Client: What surface does this minibinder cover on its target, the DUF1735 domain-containing protein from Niabella ginsenosidivorans?

The target sequence is: MVLSGCKGCSFSKGFSKDLNTKLSVTYNGFTAERFALVDANMQPLKDNRVQGNSSFSLVAYNIANYTLADNKAYPACEMTLNDDAGKTLLHAPDIFAEKAPDGVSAENGKYVTVTATYTIPAALKGKTLHAIVRVTDRKNPGNVILMKDDVIVQ

The starting binder, of 93 residues, is: MKLEDITYEKLEKIVKKYEKQFKKLLPDLDIDDFVKEFLDIVNKSPDAFIPGEKENKFDGKKIRAGIFLYGKKKPIEYTSAFDLLFKKFYEEN

Modelled complex:
Amino acid sequence: MVLSGCKGCSFSKGFSKDLNTKLSVTYNGFTAERFALVDANMQPLKDNRVQGNSSFSLVAYNIANYTLADNKAYPACEMTLNDDAGKTLLHAPDIFAEKAPDGVSAENGKYVTVTATYTIPAALKGKTLHAIVRVTDRKNPGNVILMKDDVIVQ
Amino acid sequence: MKLEDITYEKLEKIVKKYEKQFKKLLPDLDIDDFVKEFLDIVNKSPDAFIPGEKENKFDGKKIRAGIFLYGKKKPIEYTSAFDLLFKKFYEEN
């Protein structure tokens, strides 16, 4: 559910909160078509309950407005997973750094979907986890999508 | 995962194995056309699918972060189906 008063509008700054999935998104500079919490089969979840011994993802679909440099886009993405005591279970400061250090072609960077997946062991069943995904542009600090979701592991 | 390891036969096998899940995303799925399109993108635009991975351990088990970048505009259902295919391929290979 989108809580902003500008449903269906395409704009480069905004906020979105889904009351059922608890997905919270703040974005600036970038445009995106949709944000979602999905299960291991890419099916949208109806609430914030995810399965242990499985995976879930935060997805930003069809992101546009990467700043181009030398006919390339330079995506970056930070992923964090914390427990409800504030302990960091996993942190990746830029998960694209190894595979795309020199960016991607401008054609492929015109529309970008980022699917940020957490694979959760069964040992975390019963826990509440705080997933934080920060999508950025290495050539434009004004381009940020910050996705957060508090998920309950079943 | 290496691009040369991605073959039509491996992709087709995966789509058939998870056909129900793929058809929930794409009810009108034509497996042959879908696999050929995915393979065409991988072969012509290797930077269109960029996986990333980070691992940490919790209670002797791995916690992993994975990410796909997909750099073509498609209807969300197709994008999700391509993500699913790449994810299943990565997990099984």
């Amino acid at each position: 559910m989108v809580l902003s008063g500008c449903k269906g509008c395409s704009f480069s700054k905004g906020f979105s909160k889904d009351l059922n999935t608890k997905l919270s998104v703040t974005y600036n500079g970038f445009t995106a078509e949709r944000f979602a919490l999905v299960d291991a089969n890419m099916q949208p979840l109806k609430d914030n309950r995810v399965q242990g011994n499985s995976s879930f993802s935060l997805v930003a679909y069809n992101i546009a407005n990467y700043t181009l440099a030398d006919n390339k886009a330079y995506p970056a993405c930070e992923m964090t997973l914390n427990d409800d005591a504030g302990k960091t279970l996993l942190h990746a400061p830029d998960i694209f750094a190894e595979k795309a250090p020199d960016g991607v072609s401008a054609e492929n960077g015109k529309y970008v979907t980022v699917t940020a997946t957490y694979t959760i062991p069964a040992a975390l069943k019963g826990k509440t986890l705080h997933a934080i995904v920060r999508v950025t542009d290495r050539k434009n600090p004004g381009n940020v999508i910050l996705m957060k979701d508090d998920v309950i592991v079943q | 995962m290496k691009l040369e390891d991605i073959t039509y036969e491996k992709l087709e096998k995966i789509v058939k194995k998870y056909e129900k899940q793929f058809k929930k995303l794409l009810p009108d799925l034509d497996i042959d056309d879908f696999v050929k399109e995915f393979l065409d993108i991988v072969n012509k635009s290797p930077d269109a699918f960029i996986p990333g991975e980070k691992e940490n351990k919790f209670d002797g088990k791995k916690i992993r972060a994975g990410i796909f970048l997909y750099g073509k505009k498609k209807p969300i259902e197709y994008t999700s189906a391509f993500d699913l295919l790449f994810k299943k391929f990565y997990e099984e290979n």

Consultant: It covers an exposed strand edge and the surfaces on either side. The binder's second strand pairs with the target's strand from T113 to T119, and its side chains meet a hydrophobic patch that includes target M79, L90 and F96. The binder's third helix lies over target Y61 and M42. All structures and binding effects here are model predictions, so experiments might show something different.

Client: Does P51V+T79I give the binder better affinity than the starting design has?

Consultant: Yes, better predicted affinity. Binder position 51, in the first strand, only grazes target K99 with either side chain. Position 79, in the third helix, rests against target Y61 and T113 before and after. Isoleucine may suit the aromatic ring better, and valine generally suits a strand better than proline, but neither mutation can be credited alone. This mutant becomes the parent, the design on which further mutations are made.

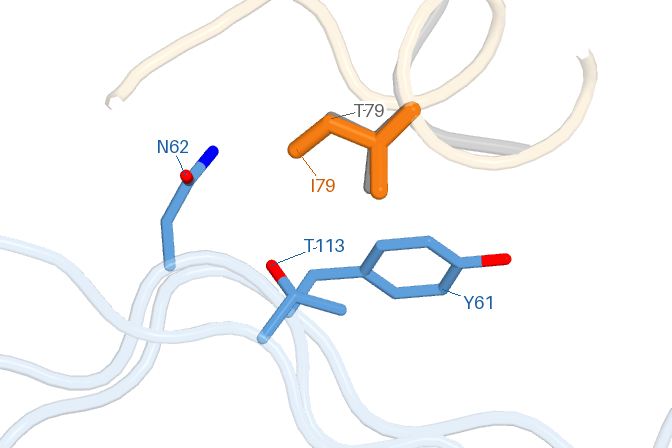
T79I near target Y61, N62 and T113, with the old side chain gray, the new one orange and target residues blue. These views use one predicted model apiece and draw its polar contacts as dashes; only those that persist from model to model count as bonds in the text.

Client: Is binding better after L84E, or not?

Consultant: Not better; it is predicted to be about unchanged. Leucine and glutamate both lie against target N41 from the third helix, and binder L25 picks up target Q43. That polar loop residue apparently does not need a hydrophobic partner. The parent stays.

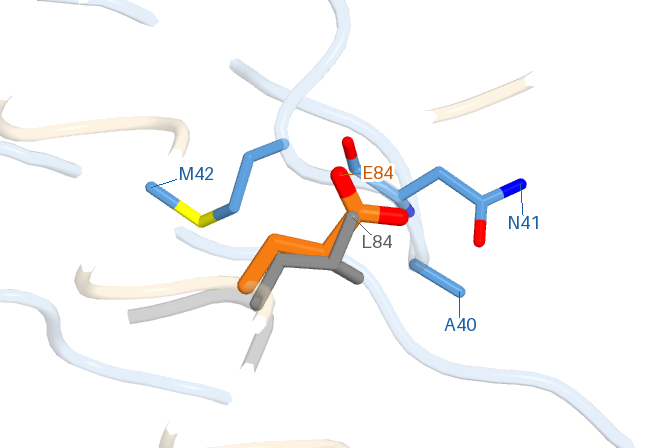
L84E beside target A40, N41 and M42.

Client: Characterise the binding outcome of E53F+I79V.

Consultant: Essentially unchanged binding, as modelled. In the first strand, the new phenylalanine only skims target I95, as the glutamate does, so its ring finds little to bury. Valine at 79 still meets target Y61 and T113, suggesting that a smaller branched side chain can serve there. Neither mutation is kept.

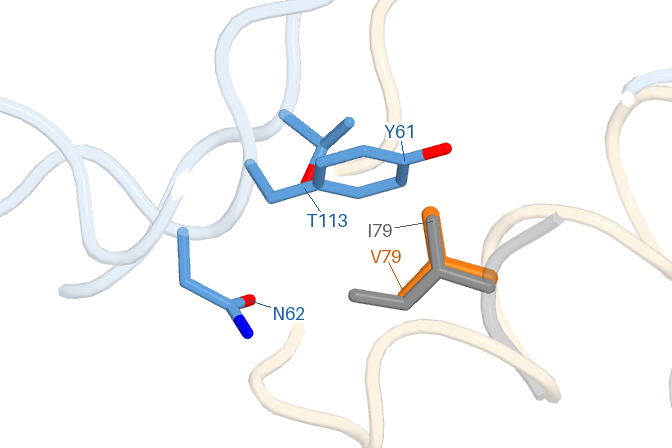
I79V with target Y61, N62 and T113.

Client: Does G71I+S80G improve on the parent's affinity?

Consultant: No, the computed affinity is about equal. At the end of the second strand, isoleucine reaches target V104 and N108, where glycine makes only glancing contact. In the third helix, losing the serine removes a hydrogen bond to target Y61 and most contact with target M42. A gain may offset a loss, or both may be minor. The parent is retained.

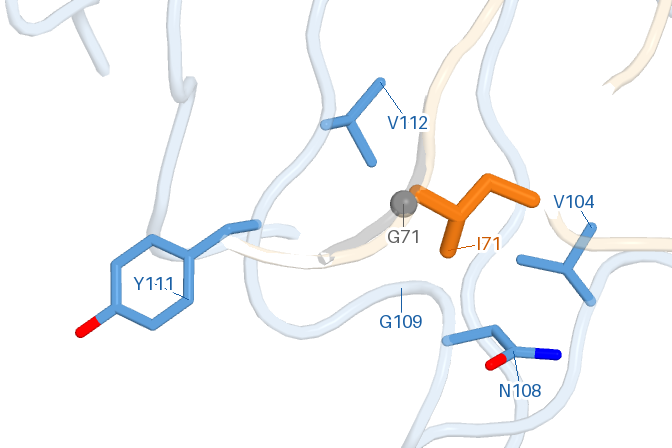
G71I among target V104, N108, G109, Y111 and V112.

Client: Is binding better after R64E+L84R?

Consultant: No, it is predicted to be worse. Binder R64, in the second strand, pairs through its backbone with target T119; glutamate loses that bond and merely brushes target T117. The arginine at 84 adds a hydrogen bond to the backbone of target N41, but the binder's first helix loses contacts from Q21 and K24. Weakened strand pairing is a plausible cause, though either mutation could contribute. Both are dropped.

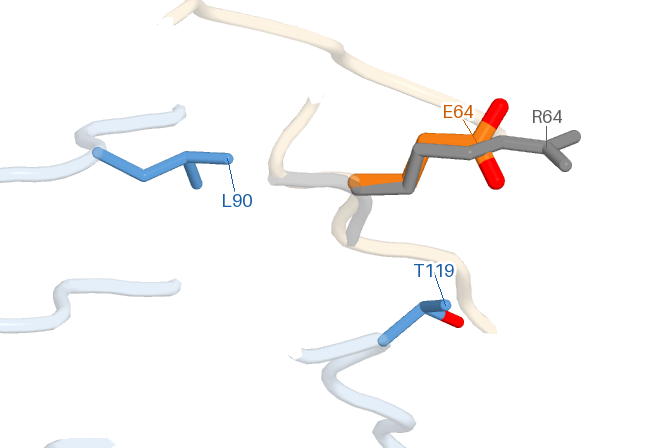
R64E near target L90 and T119.

Client: Characterise the binding outcome of K73Q.

Consultant: About the same predicted binding. This residue, in the loop after the second strand, leans on target Y111 as lysine or glutamine. The positive charge seems dispensable, and the parent keeps its lysine.

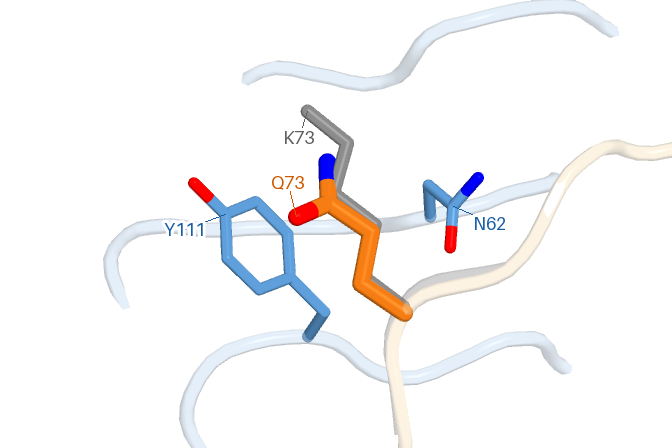
K73Q alongside target N62 and Y111.

Client: Does Y70Q give better affinity than the parent has?

Consultant: Yes, affinity is expected to be better. Either residue pairs with target T113 through the backbone of the second strand. The gains are elsewhere: binder F58 meets target K87, binder K61 meets target A123, and binder K72 settles against target E107. A slimmer, polar side chain may let the strand seat more comfortably, although the local contacts do not show why. This is the new parent, carrying P51V+Y70Q+T79I.

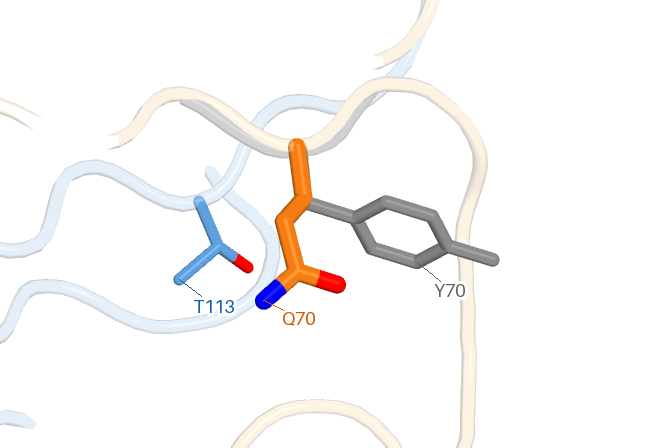
Y70Q next to target T113.

Client: Is binding better after K24L, or not?

Consultant: Not better; the prediction is worse. Both side chains touch target Q43 from the first helix, but the binder sits differently, with binder I50 leaving target F96 and binder D47 losing its hold on target V104. Lysine may suit this polar spot better, though the retained contact leaves the movement unexplained. K24 stays.

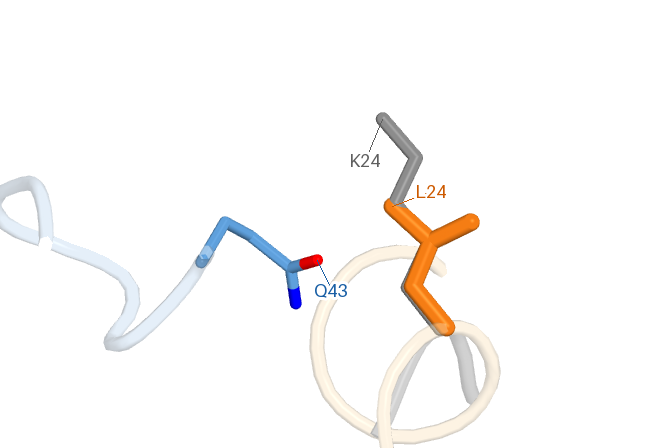
K24L beside target Q43.

Client: Characterise the binding outcome of I63Q+K73L.

Consultant: Impaired binding, by prediction. Binder I63, in the second strand, nestles among target L89, L90, P121 and L124. Glutamine keeps L90 but turns to target Y118 and T119, hydrogen bonding to the latter's backbone. Leucine at 73 preserves the lysine's contacts with target N62 and Y111. An amide in a hydrophobic cluster is the likelier problem, but this pair cannot settle that. Neither is carried forward.

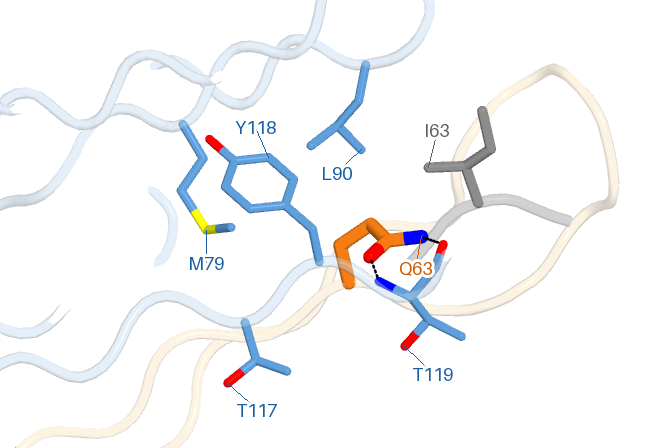
I63Q with target M79, L90, T117, Y118 and T119, the old binder overlaid on the new pose.

Client: Does L69F+K72A raise affinity above the parent's?

Consultant: No, the modelled affinity is poorer. From the second strand, binder L69 contacts target P75, F96 and V112; phenylalanine trades F96 for target V104. In the following loop, alanine gives up the lysine's salt bridge to target E107 and its backbone bonds with target N108 and Y111. Either a poorer fit or the lost loop anchor could be responsible. The parent stands.

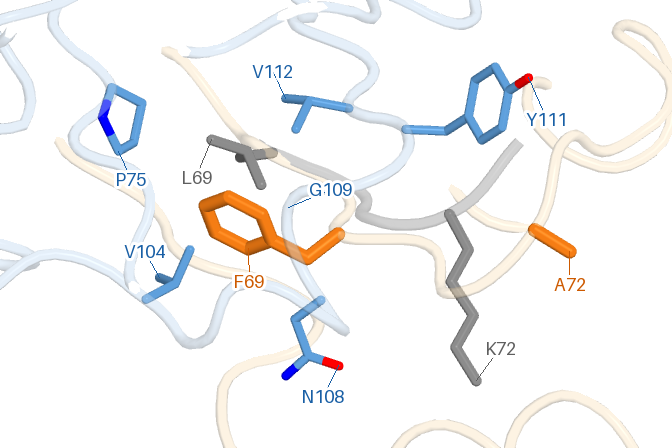
L69F+K72A near target P75, V104, N108, Y111 and V112, with the old binder superposed on the new pose.

Client: Is binding better after G66V?

Consultant: Not better; it comes out about level in the prediction. The backbone partner of this second-strand residue changes from target T117 to T115 as the binder repositions. Binder D47 loses its bonds to target S105, while binder Q21 and K54 gain hydrogen bonds to target Q43 and H91, perhaps compensating. The parent keeps glycine.

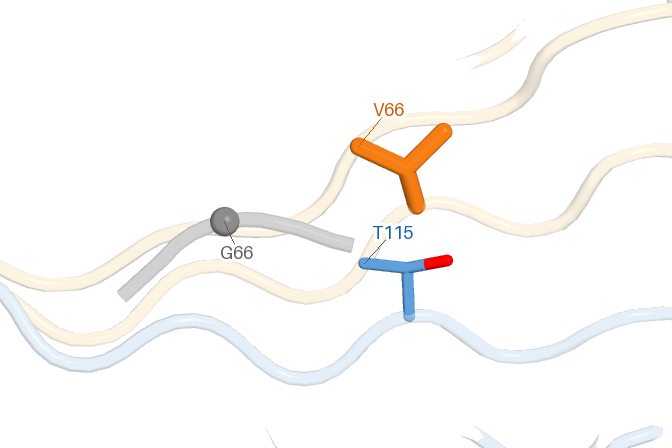
G66V by target T115, with the old binder laid over the new pose.

Client: Characterise the binding outcome of L69A+K73E.

Consultant: Weaker computed binding. Alanine at 69 loses target P75, F96 and V112 and touches target N108 instead, with the binder displaced. Glutamate at 73 keeps the old contacts but brings its negative charge near target E33. Lost hydrophobic packing and charge repulsion are both reasonable explanations, and they cannot be separated here. Both mutations are discarded.

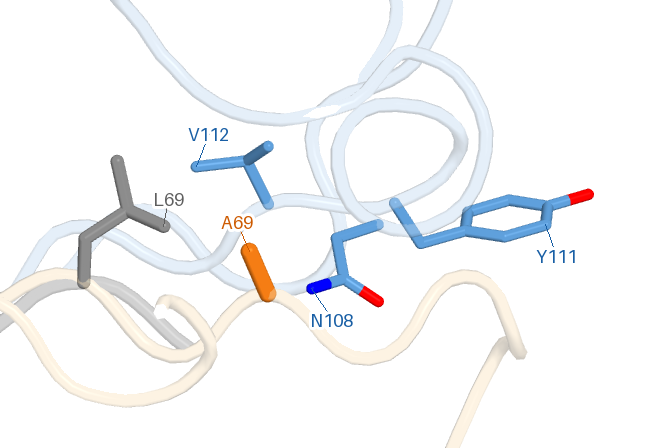
L69A with target N108, Y111 and V112, the old binder overlaid on the new pose.

Client: Does A48E give better affinity than the parent has?

Consultant: No, about equal predicted affinity. This loop residue, just before the first strand, touches target N108 either way. There seems to be room for a longer, charged side chain, but it finds no new partner. Alanine remains.

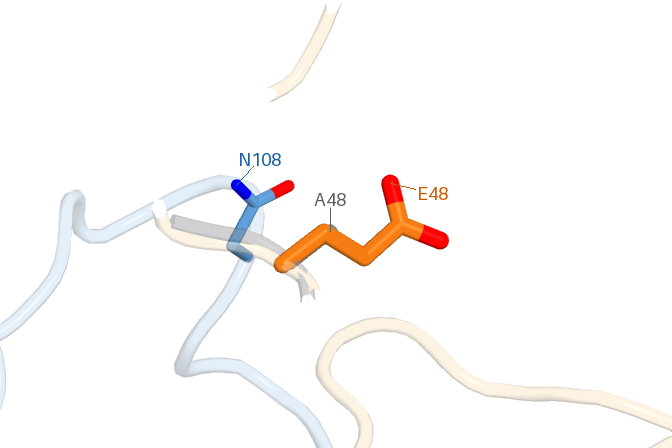
A48E next to target N108.

Client: Is binding better after Q70R+D83E, or not?

Consultant: No, it is expected to be worse. Arginine at 70 loses the backbone pairing with target T113 and makes only faint contacts nearby. In the third helix, glutamate at 83 keeps the aspartate's contact with target M42 and hydrogen bond to target T115, but no longer nestles against that threonine. Loosened strand pairing may be the cause, though the mutations share the result. The parent is unchanged.

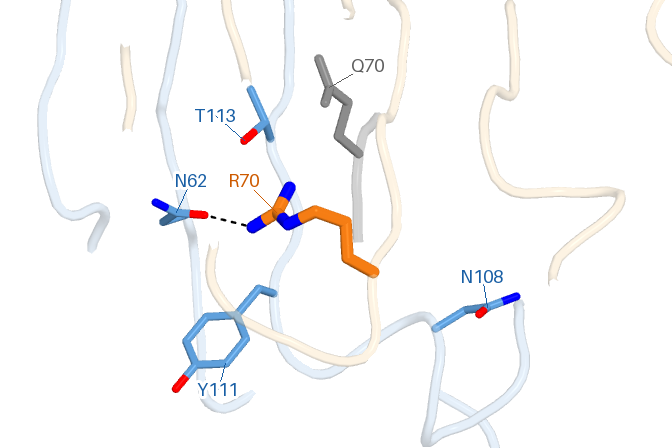
Q70R near target N62, N108, Y111 and T113, with the old binder superposed on the new pose.

Client: Characterise the binding outcome of I63V.

Consultant: Impaired binding in the model. Valine keeps target L90 but exchanges target L89, P121 and L124 for M79 and Y118 as the binder moves. Glutamine loses the same partners, which suggests that this site wants isoleucine's reach as well as its hydrophobicity. I63 is retained.

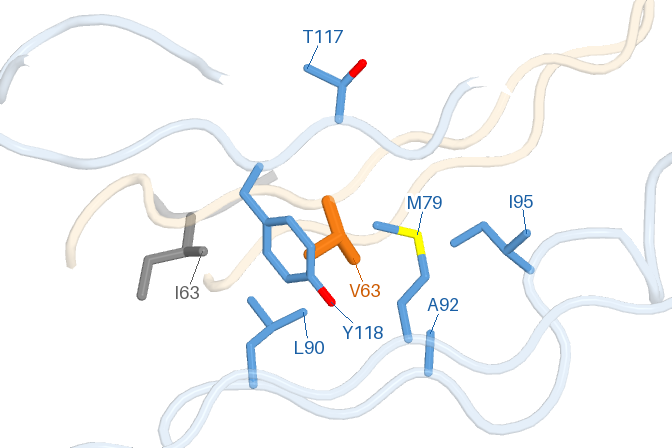
I63V among target M79, L90, A92, I95, T117 and Y118, with the old binder laid over the new pose.

Client: Does A65Y improve affinity over the parent?

Consultant: No, predicted affinity is poorer. The alanine, in the second strand, tucks against target M79 and L90. Tyrosine leaves both for target I95, touching it and hydrogen bonding to its backbone, while binder I63 loses target L124. The ring is probably too large for the alanine's niche, so A65 stays.

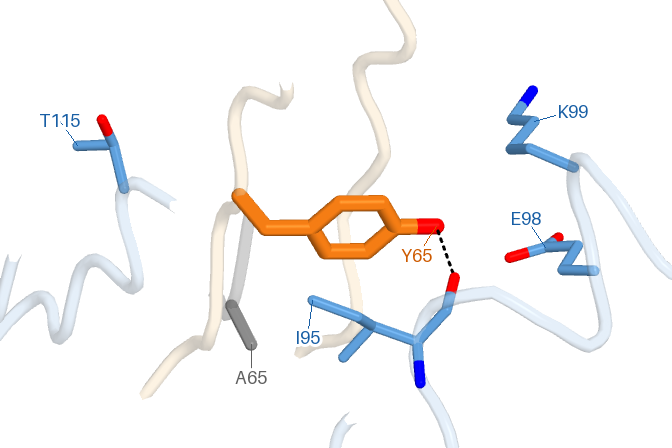
A65Y with target I95, E98, K99 and T115, the old binder overlaid on the new pose.

Client: Is binding better after K62G?

Consultant: No, it is computed to be worse. Binder position 62 has only marginal contact with target T119 and P121 before and after, so the contacts do not explain this. Glycine may make the second strand too flexible. The lysine is kept.

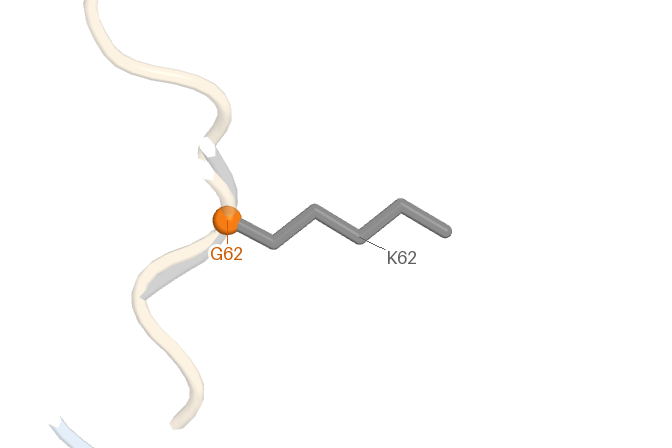
K62G, with no target residue close enough to be drawn.

Client: Characterise the binding outcome of K54V.

Consultant: Reduced binding, as predicted. Binder K54 lies against target A92 from the first strand, whereas valine hardly reaches it. The binder reseats, and its N56 loses a hydrogen bond to the backbone of target L89. The lysine's long aliphatic stem may help hold this strand in place. The parent is kept.

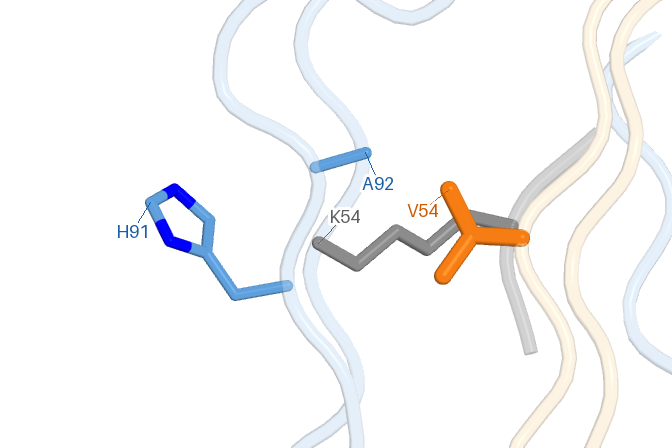
K54V beside target H91 and A92.

Client: Which design is best overall?

Consultant: The one carrying P51V+Y70Q+T79I. It is predicted to bind far better than the start, with a confidently modelled interface.

Its sequence is: MKLEDITYEKLEKIVKKYEKQFKKLLPDLDIDDFVKEFLDIVNKSPDAFIVGEKENKFDGKKIRAGIFLQGKKKPIEYISAFDLLFKKFYEEN

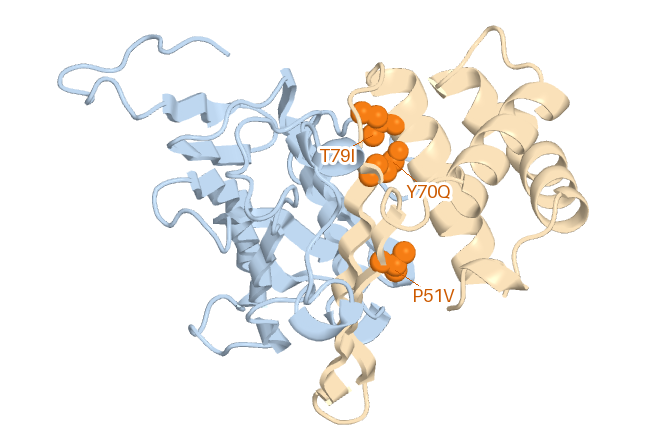
The whole final complex, with the target pale blue, the binder pale orange and side chains that differ from the start as orange spheres.

Client: What does this target want from a binder?

Consultant: The predictions favor a strand paired along target T113 to T119 through binder positions 64, 66, 68 and 70, with glutamine preferred to tyrosine at 70. The alternating side chains should fit the hydrophobic patch closely: isoleucine at 63, a small alanine at 65, and probably the existing I67 and L69, although 67 is never varied and 69 changes only in pairs.

Around that strand, the favored design has valine at 51, a branched hydrophobic residue at 79 against target Y61, K72 opposite target E107, and lysines at 24, 54 and 62. Binder positions 48, 73 and 84 accept some polar replacements without predicted gain. The modelled results argue against shortening 63, putting a large ring at 65 or placing glycine at 62. Less certainly, they discourage a polar residue at 63, an acid near target E33 and mutations that loosen the strand pairing.